# Mutations in a minibinder against a Runella polyketide cyclase family protein

The starting design is a 71-residue minibinder with an N-terminal loop and three helices. Its target is a Runella protein of the polyketide cyclase / dehydrase and lipid transport family.

Target sequence: MATKNLLLNHSFTCDLARVYDFILDFRKFGEFHPYMVNVHELKKTATNGIEYQVNEEVLLLGFLKMRPEYNVEVLEIEKDKHVRYVSNVKGGIVLVIDFNFVYDKNTNQVELAEHIVVKGNRWLIAYFITLLKKAHLQLFDNLAGSL

Starting design: QLVPPKYDEWNDDGSDGELEEAAIAKAQKPFIKYVKKLIKKGGEEYKKKIRDNEDLFFSLLADFFYKYFNQ

Backbone model:
Amino acid sequence: MATKNLLLNHSFTCDLARVYDFILDFRKFGEFHPYMVNVHELKKTATNGIEYQVNEEVLLLGFLKMRPEYNVEVLEIEKDKHVRYVSNVKGGIVLVIDFNFVYDKNTNQVELAEHIVVKGNRWLIAYFITLLKKAHLQLFDNLAGSL
Amino acid sequence: QLVPPKYDEWNDDGSDGELEEAAIAKAQKPFIKYVKKLIKKGGEEYKKKIRDNEDLFFSLLADFFYKYFNQ
Repeated sequence: MATKNLLLNHSFTCDLARVYDFILDFRKFGEFHPYMVNVHELKKTATNGIEYQVNEEVLLLGFLKMRPEYNVEVLEIEKDKHVRYVSNVKGGIVLVIDFNFVYDKNTNQVELAEHIVVKGNRWLIAYFITLLKKAHLQLFDNLAGSL
Repeated sequence: QLVPPKYDEWNDDGSDGELEEAAIAKAQKPFIKYVKKLIKKGGEEYKKKIRDNEDLFFSLLADFFYKYFNQ
């Protein structure tokens, strides 16, 4: 069992609520994600999170069309400050993402820090984190273009 | 509120075997060739098996990268 970390930072000129609500409402997050084709809200969890089922379509290696399916729990850790995603992906991968928000009202700037922790087979997660980085960079570029 | 951990403090086995992003990117082309060779031998039925079975794909990836980095 190995662990990989990735830190991504994103900046937006908008009201905090636009970015925060996008991250908190995982269906909106899924709409901008390059691989997610379906996101369904399943239930509220015992930890006061919301669980979603995700279906993806991914063209791997330039020729293999894969259709992953997995669940994600979205946790509002601290309103307007901290949202966490937790997922158990197939292949024994555990994914935890912490989103932390800093908003400057005077400049209308949102600073979003994304801390990604991936646990699993060392070779598998080394590959997985490269795909994840690419997808999230594209997602937040798409978000920035839509603000 | 939890403080996010530092990047390096999450290495679970004393941080050995951590791979650089560049090294993984360099291994991807050989991995593609490896998978294509397997599909050539196994035909369309095997390609469908990989496509429809994520665990098989992950096993191939894990086996390949293990051998590639541990000569």

The binder rests mainly on two patches. All three helices meet the largely hydrophobic target stretch from L60 to P68, while helices 1 and 3 also cover a target helix bearing W123, L124 and Y127. Binder E21 forms a salt bridge with target K133.

All structures and outcomes here are computed predictions, and real binding may differ. Each mutant is made from and compared with the reference, the best design so far.

## Y7->T

With Y7->T, the complex is predicted to form about as readily as with the starting design. Binder Y7, in the loop, grazes target N5, and threonine instead grazes target T3 and K119. These marginal contacts appear to matter little, as does binder E54 leaving target M66. The starting design remains the reference.

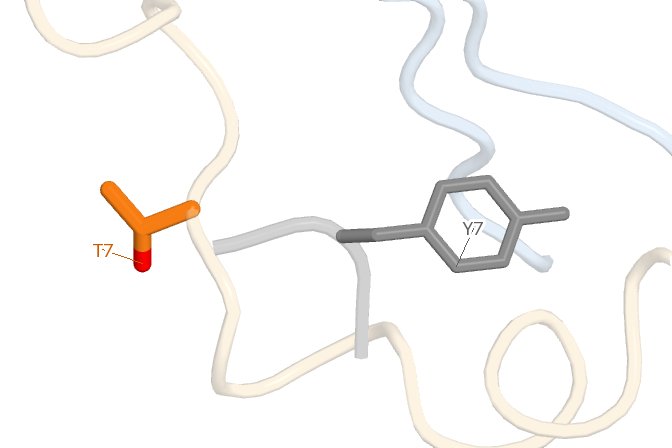
Y7->T, with the old binder laid onto the new pose, the old side chain gray and the new orange; target residues, blue elsewhere, are too distant to draw. Only one of the repeated predictions is pictured each time, with dashes for its possible hydrogen bonds; the discussion ignores those that don't recur across predictions.

## K47->I and F65->V

Introduced together, K47->I and F65->V are a predicted setback for binding and are dropped. In the reference, binder K47 in helix 2 lies against target L64, and F65 in helix 3 against target W123 and Y127. The mutant cannot be placed reliably on the target. Losing the aromatic ring is a plausible cause, but neither mutation is isolated.

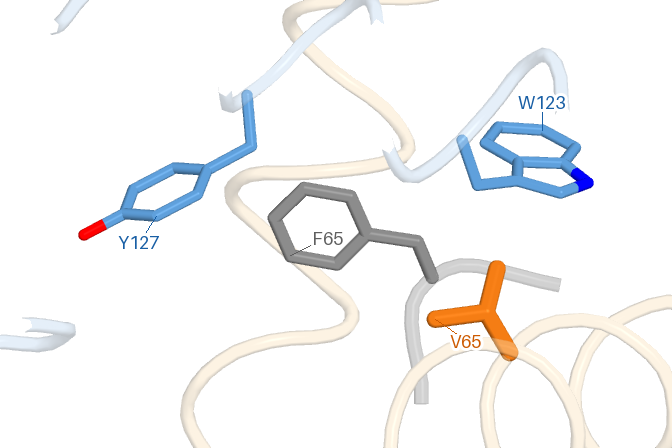
F65->V with target W123 and Y127.

## D55->S

D55->S is best regarded as neutral for predicted binding, and the reference stands. Either side chain at this helix 3 position only brushes target K90 and G91. The pose shifts, and binder E54 trades its contact with target M66 for a hydrogen bond to the backbone of target E69, without net benefit.

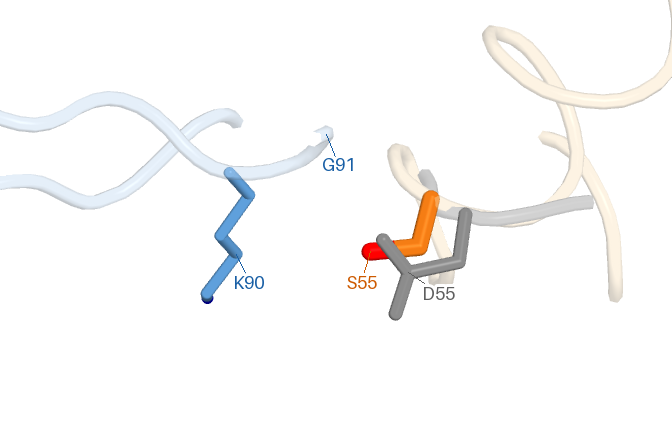
D55->S with target K90 and G91.

## Y66->M

With Y66->M, modelled binding is essentially unaffected. The tyrosine in helix 3 rests on target W123, which methionine hardly reaches. This suggests that the contact is dispensable, perhaps because binder F65 and F69 also cover that tryptophan. The reference is retained.

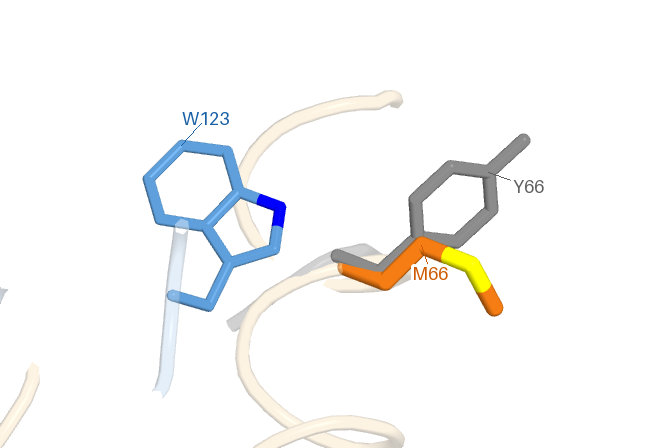
Y66->M with target W123.

## R51->E

According to the prediction, R51->E likely enhances binding by a large margin. The arginine in helix 2 lies against target K65, placing two positive charges close together. Glutamate contacts target L64, K65 and M66 and hydrogen bonds to the K65 backbone, although binder E54 loses its contact with M66.

The new hydrogen bond and the more compatible charge probably account for the gain. This mutant becomes the reference.

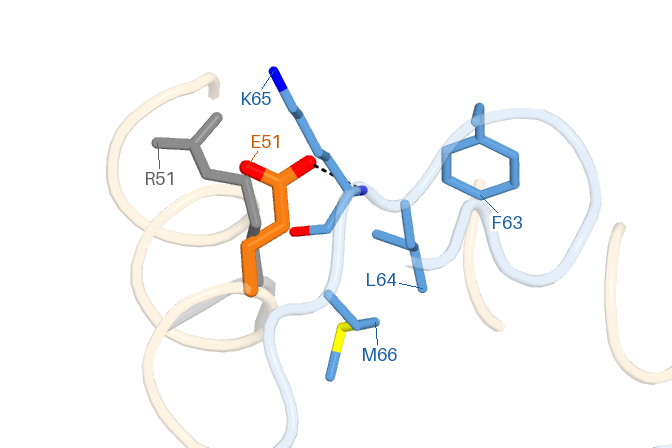
R51->E with target F63, L64, K65 and M66.

## P4->T

The P4->T mutant is expected to bind about as tightly as the reference and is not kept. Neither residue at this position in the binder's loop makes a lasting contact with the target.

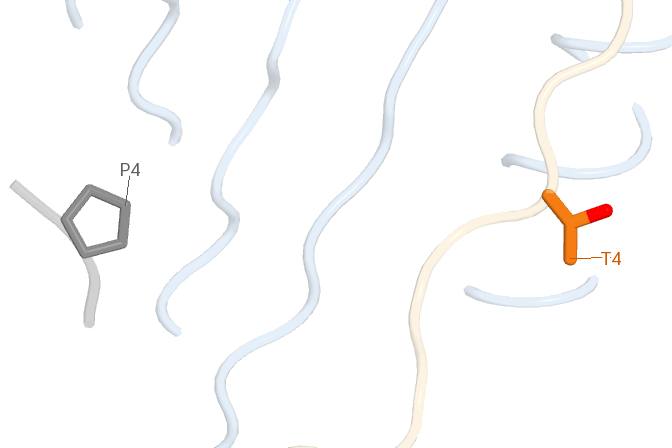
P4->T, with the old binder laid onto the new pose and no target residue near enough to draw.

## K47->V and F58->V

If the binder undergoes K47->V and F58->V, its complex is predicted to form less readily. Binder K47 now only skims target F63 and L64, and valine skims L64 alone. In helix 3, binder F58 spans target K90, G91 and L124, of which valine retains just L124. As the pose shifts, binder E54 loses its salt bridge to target K90, and binder F57 leaves target L61.

The missing ring at position 58 is the likelier cause, though it is not tested alone. Both mutations are discarded.

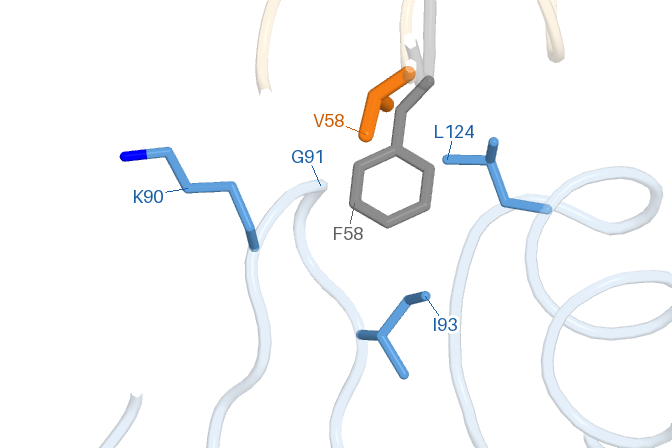
F58->V with target K90, G91, I93 and L124.

## Q28->M

Introduced into helix 1, Q28->M is a neutral change for computed binding. Methionine settles against target Y127, which glutamine only grazes in the reference. Closer nonpolar contact here is apparently insufficient, and the mutation is not adopted.

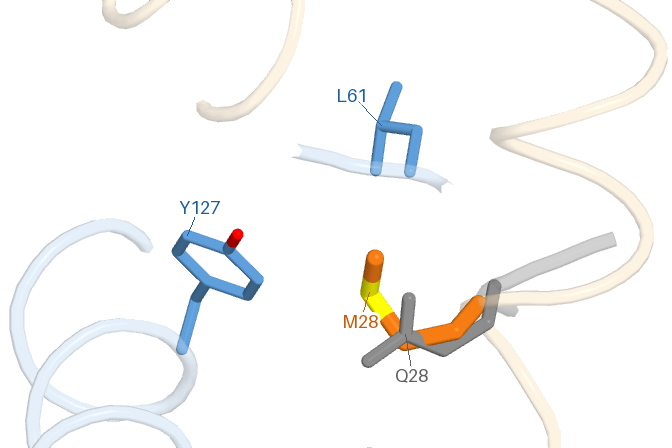
Q28->M with target L61 and Y127.

## P4->K

P4->K can be read as neutral for predicted binding, leaving the reference unchanged. Like proline and threonine, lysine finds no stable partner on the target, consistent with this loop position lying outside the interface.

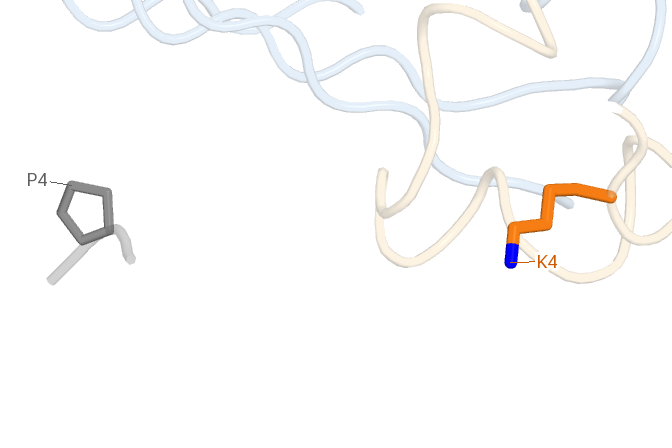
P4->K, with the old binder laid onto the new pose and no target residue within drawing range.

## A25->L and Q28->E

With A25->L and Q28->E, both in helix 1, predicted binding improves. Leucine reaches target T130, where alanine has no consistent contact, and glutamate lies against target Y127 and hydrogen bonds to it. In the shifted pose, binder I24 gains contact with Y127 while binder F57 loses it.

Leucine plausibly buries more surface, and a carboxylate suits the tyrosine hydroxyl, but their contributions cannot be separated. Both are carried into the new reference.

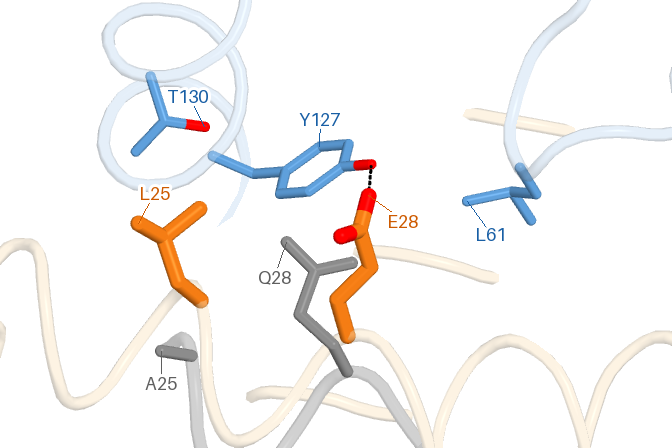
A25->L and Q28->E with target L61, Y127 and T130.

## I32->A

The prediction indicates that I32->A likely has little effect on binding. Alanine in helix 1 still meets target L61, so the bulk of isoleucine seems unnecessary. The pose adjusts, bringing binder E28 onto that leucine and taking binder F57 off it. The reference keeps I32.

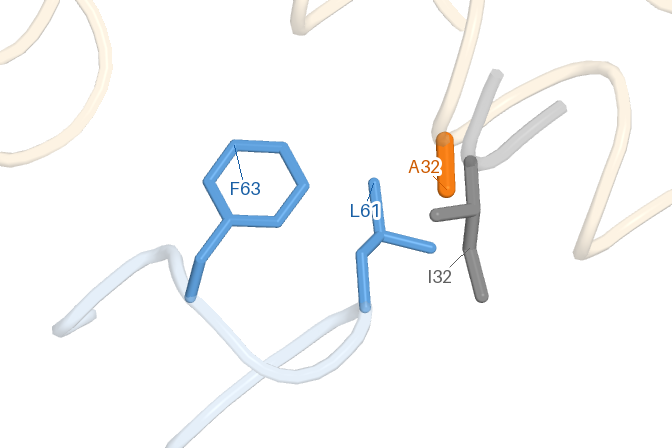
I32->A with target L61 and F63.

## E51->W and F65->I

The mutant carrying E51->W and F65->I is predicted to bind far more loosely than the reference and is set aside. It has no reliable pose, so its new contacts are unknown. Tryptophan removes the carboxylate that bonds to the backbone of target K65, and isoleucine removes the ring lying on target W123 and Y127. Either loss, or both, could be responsible.

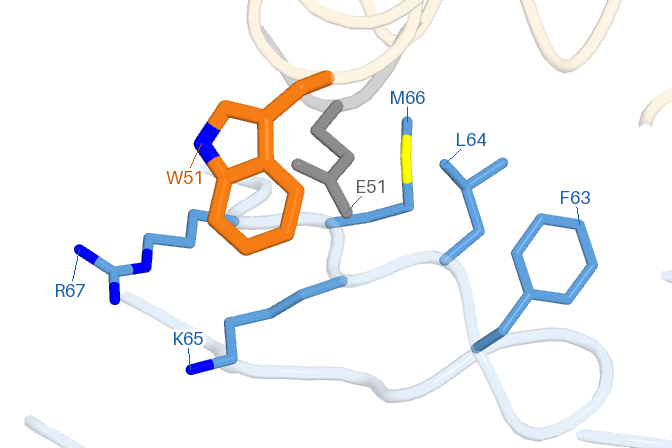
E51->W with target F63, L64, K65, M66 and R67.

## I32->A, F57->L and A62->I

With I32->A, F57->L and A62->I, the complex is expected to form more readily. Binder position 32 keeps its contact with target L61. In helix 3, position 57 goes from touching target L60, L61 and L64 to touching L60 and M66, while position 62 moves from target L124 to N121. Binder E28 also gains target L61, and the binder's own L61 gains target W123.

Because I32->A alone is neutral, the benefit probably involves one or both helix 3 mutations, perhaps through better distribution of hydrophobic bulk. All three enter the reference.

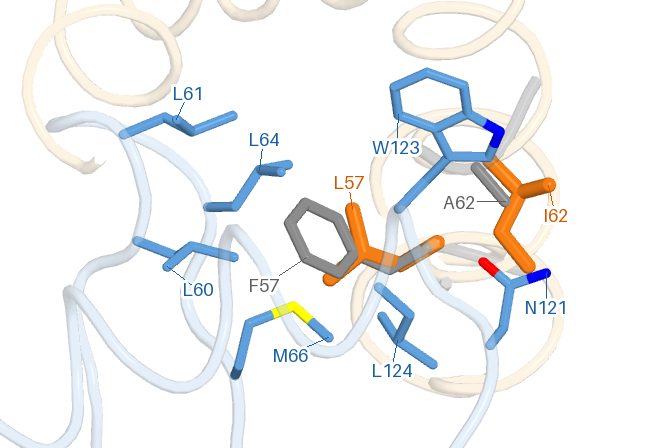
F57->L and A62->I with target L60, L61, L64, M66, N121, W123 and L124.

## F31->W and F65->I

Together, F31->W and F65->I are a large setback for predicted binding. Tryptophan in helix 1 keeps target L61 and adds Y127, while isoleucine keeps target W123 but loses Y127. The pose shifts: binder V35 replaces E28 and A32 on target L61, and binder L19 loses its backbone hydrogen bond to target K4. Added bulk at position 31 and the lost ring at 65 may both contribute. Neither mutation is kept.

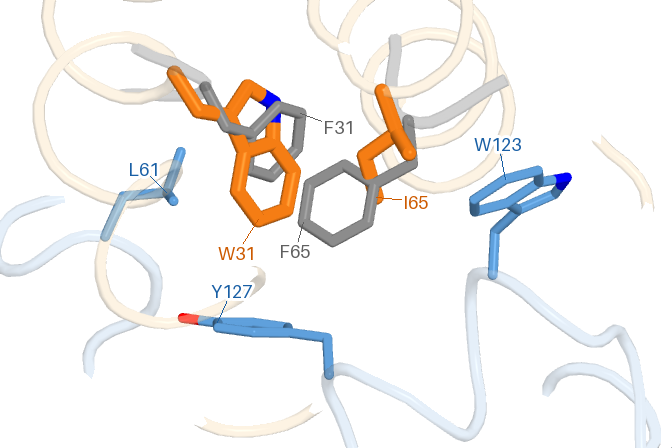
F31->W and F65->I with target L61, W123 and Y127.

## G14->D

G14->D amounts to a neutral mutation for modelled binding and is not carried forward. The loop glycine has no persistent contact, and aspartate only brushes target T3. A shift in pose brings binder W10 onto target V117, with no evident benefit.

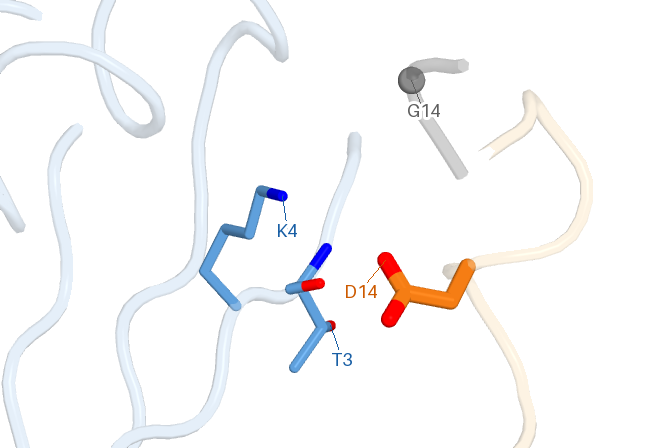
G14->D with target T3 and K4, the old binder laid onto the new pose.

## A32->F and E54->Y

With A32->F and E54->Y, predicted binding suffers, so the reference stands. Phenylalanine keeps target L61 and adds F63. Tyrosine in helix 3 keeps target P68 and K90 and adds M66 and a hydrogen bond to the R67 backbone, but cannot form glutamate's salt bridge with K90. The added contacts do not explain the decline; the lost charge pair or the accompanying shift in pose may outweigh them.

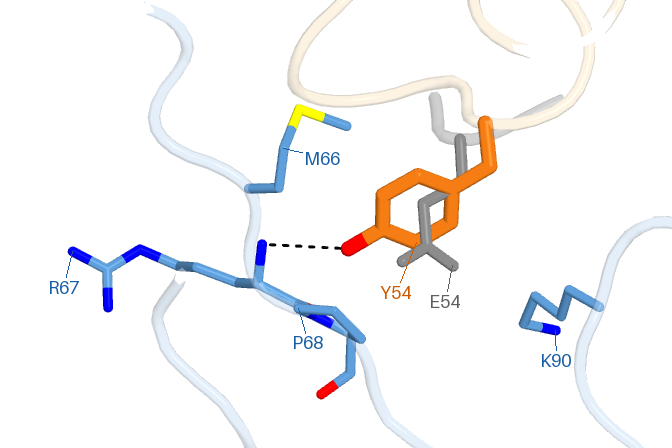
E54->Y with target M66, R67, P68 and K90.

## F65->M

By the prediction, F65->M likely diminishes binding greatly. Methionine holds target W123 but loses Y127, and the pose shifts. Binder L19 loses its hydrogen bond to target K4 and its contact with W123, and binder E21 no longer packs against target K133. Binder E20 gains contacts with target R122 and W123, including a salt bridge to R122, but these do not compensate.

This mutant isolates position 65 and suggests that a flat ring spanning both target aromatics steadies the surrounding interface. The reference keeps F65.

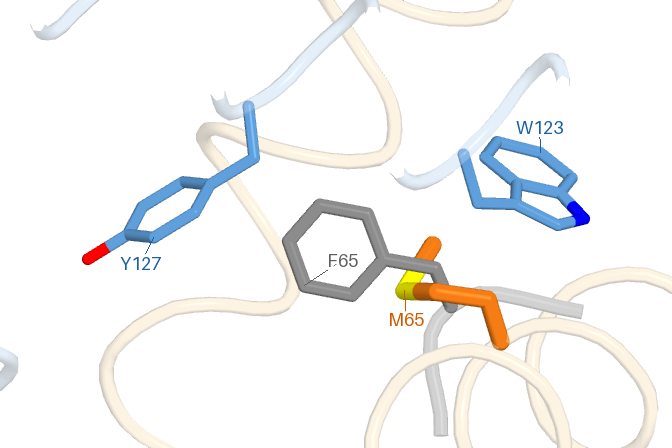
F65->M with target W123 and Y127.

## Final design: A25->L, Q28->E, I32->A, R51->E, F57->L and A62->I

The best design carries these six mutations. It is predicted to bind far better than the starting design, and its interface is modelled with confidence.

Final sequence: QLVPPKYDEWNDDGSDGELEEAAILKAEKPFAKYVKKLIKKGGEEYKKKIEDNEDLLFSLLIDFFYKYFNQ

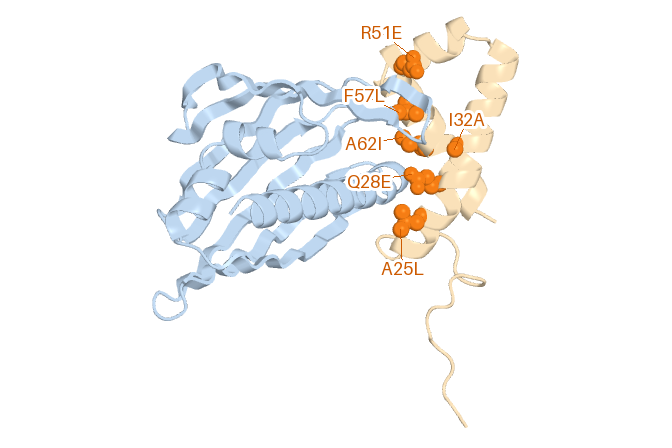
The final complex, with the target pale blue, the binder pale orange and side chains that differ from the start as orange spheres.

## What the target wants from a binder

At the target helix, the predictions favor phenylalanine at binder position 65, against target W123 and Y127. Methionine there fares far worse, and every mutant containing valine or isoleucine there also loses. Binder L25 and E28 are favored as a pair, offering a nonpolar side chain to target T130 and a hydrogen bond acceptor to Y127.

Along the target's L60 to P68 stretch, the clearest preference is for glutamate over arginine at binder position 51, beside target K65. Aliphatic L57 and I62 in the binder, tested together with A32, suit target L60, M66 and N121. Paired mutations suggest, less firmly, keeping the binder's acidic E54 and aromatic F58 next to target K90.

The tested mutations at binder positions 4, 7, 14, 55 and 66 make little difference. The predictions argue against removing the rings at 58 and 65 or the acids at 51 and 54, and give no support to larger aromatics at 31 or 32, despite their extra contacts.